# Tuning a nanobody against a bacterial nucleotidyl transferase domain

The target was a bacterial polymerase nucleotidyl transferase domain-containing protein.

Target sequence: MKSSKDIKTKLEDRKKELFEKSPIKTLAIFGSFARNEQKLTSDLDLMVEFHSRVGSEFIELADELEEILGIKVDLVSKKGIKERYFERIKEDLIYV

Starting nanobody, numbered sequentially: EVQLVESGGGLVQPGRSLTLSCAASGSIIFLYAMGWYRQAPGKQRELVAAIVDDSTNYADSVKGRFTISRDNAKNSIYLQMNSLRPEDTALYYCARIGGHRPDSNYWGQGTQVTVSS

Backbone model:
Amino acid sequence: MKSSKDIKTKLEDRKKELFEKSPIKTLAIFGSFARNEQKLTSDLDLMVEFHSRVGSEFIELADELEEILGIKVDLVSKKGIKERYFERIKEDLIYV
Amino acid sequence: EVQLVESGGGLVQPGRSLTLSCAASGSIIFLYAMGWYRQAPGKQRELVAAIVDDSTNYADSVKGRFTISRDNAKNSIYLQMNSLRPEDTALYYCARIGGHRPDSNYWGQGTQVTVSS
Repeated sequence: MKSSKDIKTKLEDRKKELFEKSPIKTLAIFGSFARNEQKLTSDLDLMVEFHSRVGSEFIELADELEEILGIKVDLVSKKGIKERYFERIKEDLIYV
Repeated sequence: EVQLVESGGGLVQPGRSLTLSCAASGSIIFLYAMGWYRQAPGKQRELVAAIVDDSTNYADSVKGRFTISRDNAKNSIYLQMNSLRPEDTALYYCARIGGHRPDSNYWGQGTQVTVSS
């Protein structure tokens, strides 16, 4: 089972390439992996914020993250998250 | 468990309009990329329209005629289909999009749209 540390390291190794392909402002691990509560069947929750509007880049990023990490990724847009929910999880976030 | 339920399909004449609806449960859809796909007999399922945040994207064949929209309060997305053509005949699927591969997505059961004289 991959840890959040392992995931962060893999993402950091590819960070330049990832951030060049898409207008990524921030990328963070959250959810069960960020809290070290993941199970073998858990999907990895990643939150992305972009500098600018995206279209197909969101879907392409999700594909690439799954390929890099070898685990199913649930990619969530920070822009879509309600302020109250973000306030509850922000201390758990692990930024890449 | 994510569940997506499409509605609004039917038989219409060319040039007419339909609105498809997709109600989601088990997931808050405004956090994700959502979309409409269609599959005509003997063809592969194709992306018709996608929405993430407030950004929309359309297949060239429907651009200017179809509009995807989202109602966060109802946890639903819609597809407004105007100026329908016989080639729009297909089974239309709602999806929570996880990638380009079909097994990366959560799918509804589909709603049939038939455009015929």

All structures and binding effects described here were predicted by computation rather than measured.

## The loops facing the target's strands and helix

Trial 1, L31F+D53L+H100Y, was predicted to bind far worse than the starting nanobody. Originally, binder L31 lay against target V76 and I81, binder D53 hydrogen-bonded to target S77, and binder H100 to target D63. Leucine cannot make that side-chain bond to S77, but the variant could not be placed reliably, so the cause stayed uncertain.

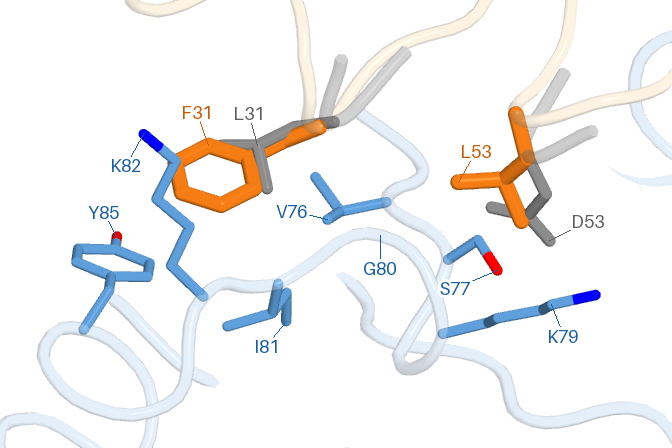
L31F+D53L near target V76, S77, K79 and I81, with old side chains gray, new ones orange and target residues blue. Each close-up shows one of several predicted models, with close polar atoms joined by dashes; the text counts only contacts that most of the models share.

Trial 2 made D53G+D54A+G99E, and predicted binding was much worse. No dependable pose emerged. Plausible costs were removing the binder side chain that bonded to target S77 and adding an acid near target D63.

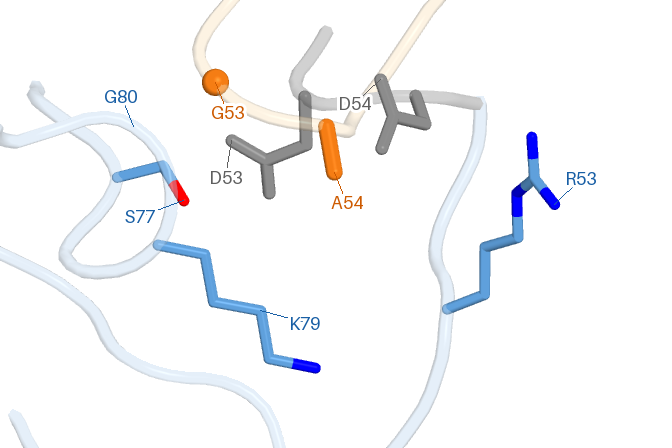
D53G+D54A beside target R53, S77 and K79.

With L31V+Y32V+G98I, trial 3 was predicted to bind worse. Binder L31 and Y32 had both rested on target V76, and two shorter valines may have covered it poorly, though the model was too uncertain to show this.

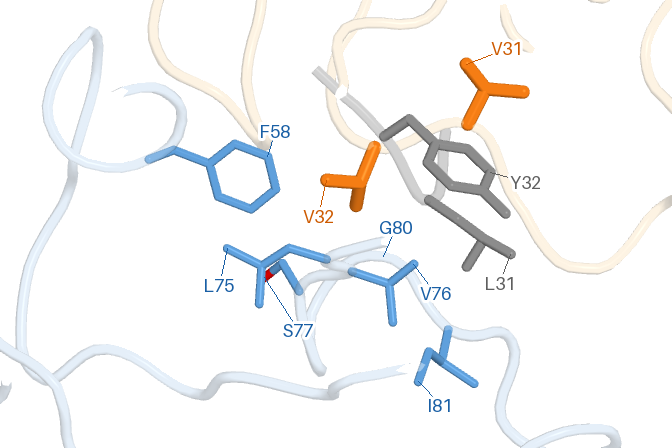
L31V+Y32V with target F58, V76, S77 and I81.

Trial 4, D54L+R101H, was expected to bind far worse, leaving the start as the running best. Binder D54 had bonded through its backbone to target R53, while binder R101 grazed target D63 and E66. Both replacements removed a charge complementary to its neighbors, but there was no trustworthy pose to test that explanation.

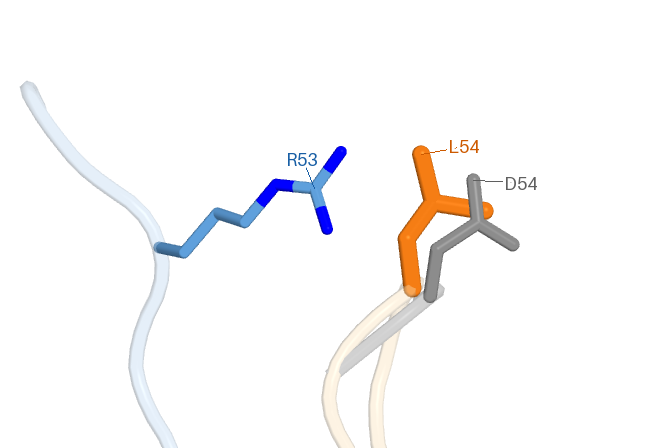
D54L next to target R53.

Trial 5, L31P+A33Y+G98R, was predicted to bind better and became the running best. In CDR1, P31 preserved the contact with target V76 and the backbone hydrogen bond with S77, which proline can accept through its carbonyl. Binder Y33 reached both F58 and I59 on the target helix, where alanine had met only F58.

In CDR3, a glycine that had hardly engaged the target became R98, forming salt bridges with target D43 and D74. Broader hydrophobic contact and new charge pairing could each have helped, but their contributions were not separated.

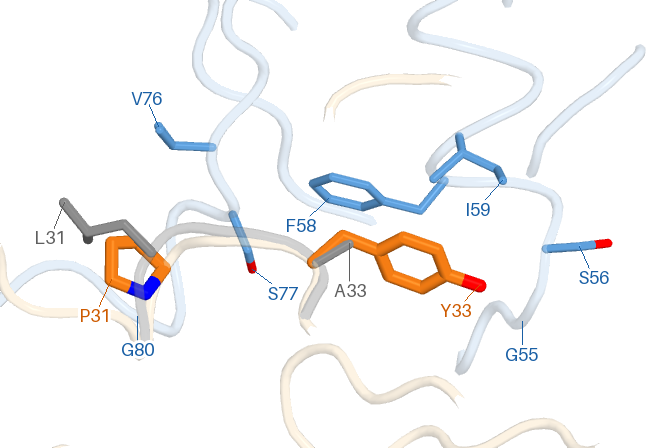
L31P+A33Y against target F58, I59, V76 and S77.

## Polar contacts in CDR3 and CDR2

S104N alone gave better predicted binding in trial 6 and was carried forward. The serine had no stable partner, whereas binder N104 hydrogen-bonded to target E66. The longer amide probably reached a carboxylate that the hydroxyl could not.

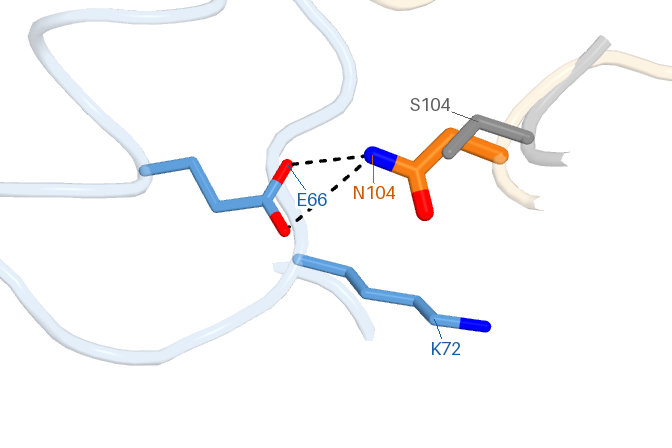
S104N with target E66 and K72.

Trial 7, S55E, was predicted to bind about as well as the running best and was not kept. The glutamate formed a salt bridge with target R53 but gave up serine's hydrogen bond to the backbone of target V54, apparently an even exchange.

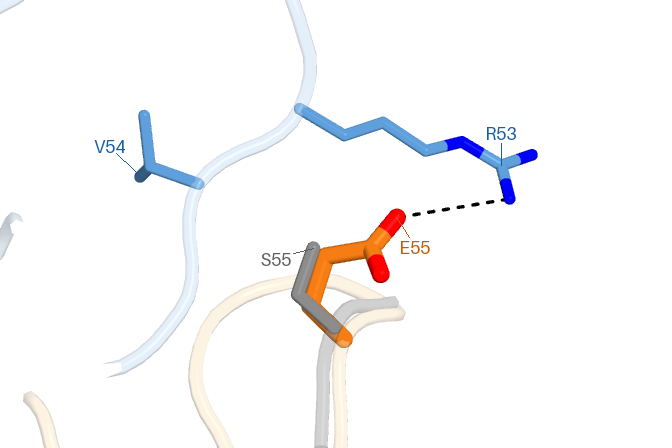
S55E beside target R53 and V54.

In trial 8, D53S made predicted binding worse. Serine still lay against target K79 and bonded to its backbone, but the hydrogen bond to target S77 disappeared. Aspartate likely suited this spot by offering both that bond and a negative charge near the lysine.

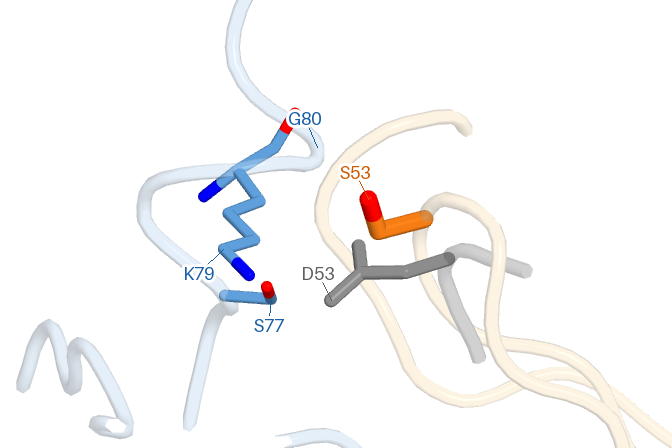
D53S with target S77, K79 and G80.

## The hydrophobic patch and the neighboring acids

Trial 9, Y32L, was predicted to bind far worse. Binder Y32 had sat on target V76, whereas leucine met F58 and S77 in a shifted pose. Binder P31 lost its contact with V76 and its backbone bond to S77, and binder D53 also let go of S77. New contacts, including binder I28 against target Y85, did not compensate. The aromatic ring thus seemed to help hold CDR1 in register with the target strand.

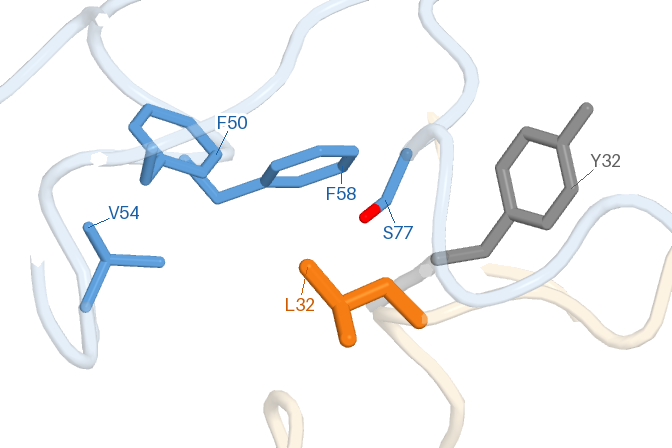
Y32L near target F50, V54, F58 and S77, with the old binder laid onto the new pose.

R96H+R98N, in trial 10, was also expected to bind much worse. Both binder arginines had formed salt bridges with target D74, and R98 another with D43. Afterward, H96 only brushed D74 and N98 offered it a hydrogen bond, while binder H100 lost contact with target E60. These acids apparently favored long, positive side chains over shorter, largely neutral ones.

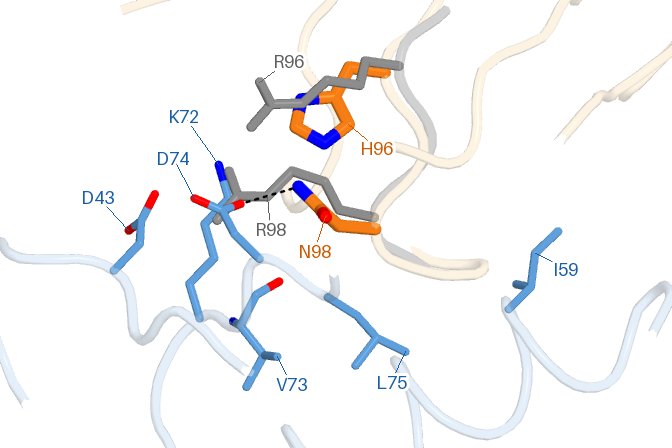
R96H+R98N around target D43, K72 and D74.

Trial 11 paired D53T+R101Y, with far worse predicted binding. Binder T53 touched target K79 and G80 without bonding to S77. In the running best, binder R101 formed a salt bridge with target E66; tyrosine merely skimmed D63, and the bond from binder N104 to E66 vanished too. Polar losses at either site could have contributed.

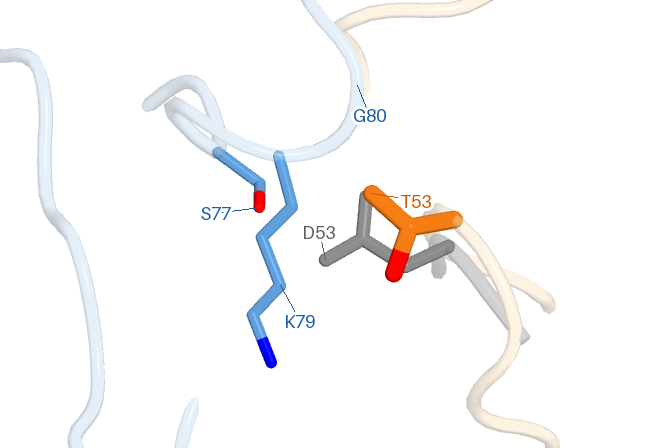
D53T beside target S77, K79 and G80.

Trial 12, F30S+V52I, was predicted to bind better, and both replacements joined the running best. Binder F30 had scarcely reached target G80, whereas the small serine hydrogen-bonded to its backbone. Binder I52 retained the contact with target F58 and added S77. The new bond, the fuller packing or both may explain the gain, which came although binder R98 now sat near the similarly charged target K72.

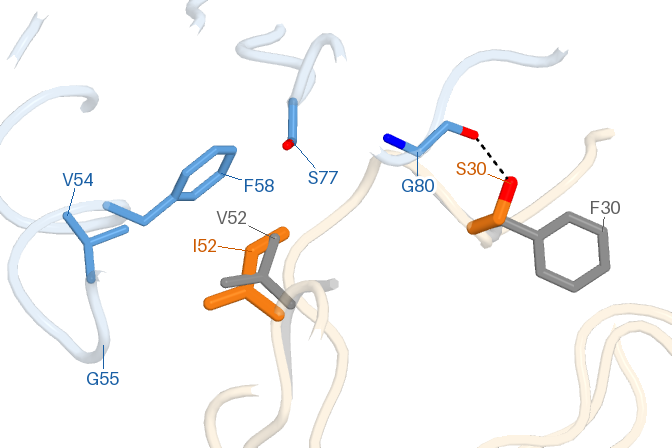
F30S+V52I with target G55, F58, S77 and G80.

For Y33H+G99S+Y106H in trial 13, predicted binding was far worse. Binder H33 kept target F58 but traded I59 for V76 and S77. The pose moved, breaking the bonds from binder S30 to target G80 and from binder P31 to target S77, while binder I28 and I29 found new contacts. Binder positions 99 and 106 had little contact before or after, making the loss of Y33 the likeliest cause, though it was not isolated.

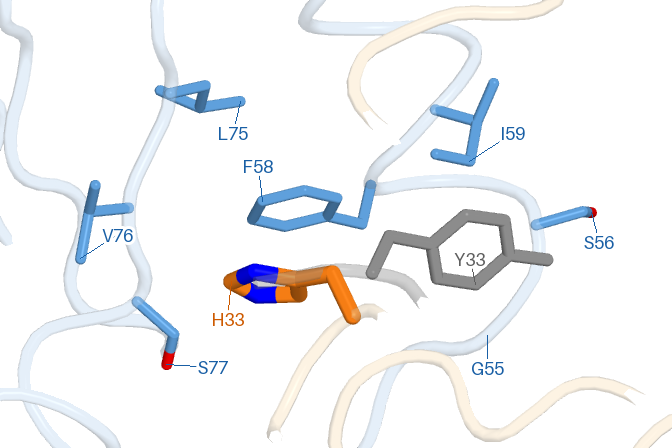
Y33H among target F58, I59, V76 and S77.

## CDR1 along the strand and the stretch to K82

Trial 14, P31S+I97W, was predicted to bind much worse. Binder S31 maintained the backbone bond with target S77 but no longer covered V76, while binder W97 lay on target I59 as isoleucine had. Losing proline's nonpolar ring or accommodating a bulky indole might have been costly, but the contacts did not fully explain so large a drop.

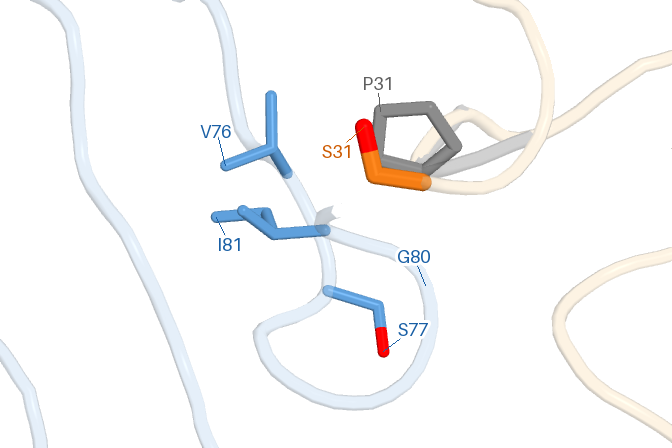
P31S with target V76, S77, G80 and I81.

Trial 15, I28K+I29V, was predicted to bind better and became the running best. Neither binder isoleucine had made a lasting target contact. V29 made none either, and K28 sat near target K82, a like charge, so the contacts did not account for the gain.

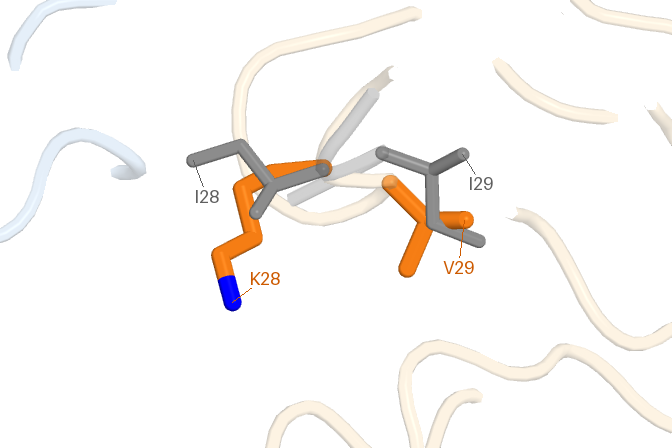
I28K+I29V, with no target residue close enough to be drawn.

In trial 16, P31T+D53N led to worse predicted binding. Both new residues preserved the old contacts, and there were additions, including a hydrogen bond from binder Y32 to target D74. However, binder R98 lost its salt bridge to D74, and binder N104 its bond to target E66. Those losses, or the missing negative charge near target K79, may have outweighed the additions.

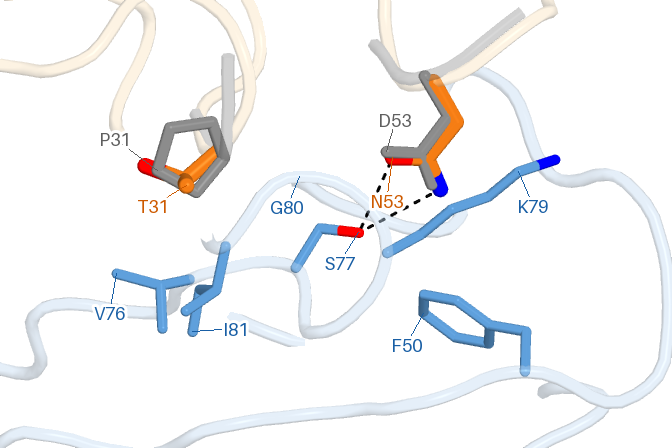
P31T+D53N near target V76, S77, K79 and I81.

## The whole interface

The overall best came from trial 15. It carried I28K+I29V+F30S+L31P+A33Y+V52I+G98R+S104N and was predicted to bind far better than the start, with a confidently modelled interface.

Final sequence: EVQLVESGGGLVQPGRSLTLSCAASGSKVSPYYMGWYRQAPGKQRELVAAIIDDSTNYADSVKGRFTISRDNAKNSIYLQMNSLRPEDTALYYCARIRGHRPDNNYWGQGTQVTVSS

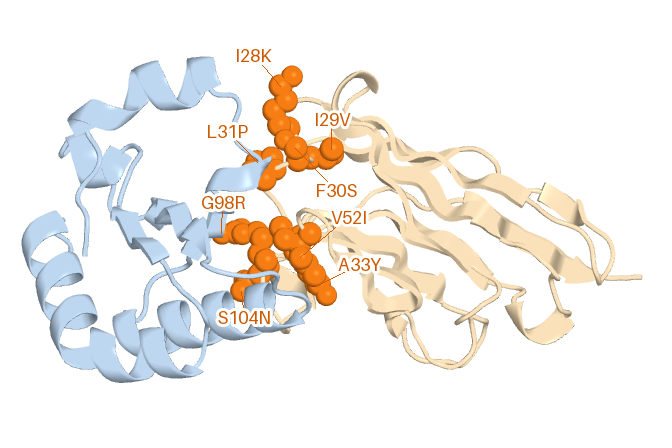
The final complex, with the target pale blue, the binder pale orange and side chains that differ from the start as orange spheres.

The predictions favored nonpolar and aromatic cover for the target's hydrophobic patch: binder P31 and Y32 on V76, and binder Y33, I52 and I97 across F58 and I59. Beside it, they favored hydrogen bonds from the binder's P31 backbone and D53 carboxylate to target S77, and from a small polar residue at binder position 30 to target G80.

For the target's acids, they favored positive charges and hydrogen-bond donors in CDR3: R96 and R98 at D74, R98 also at D43, H100 at D63, and R101 and N104 at E66. Binder position 55 tolerated serine or glutamate.

Single replacements argued against leucine at binder position 32 and serine at 53. With less certainty, because the changes came in combinations, the predictions also disfavored removing the CDR3 arginines, replacing P31 or Y33, or enlarging I97.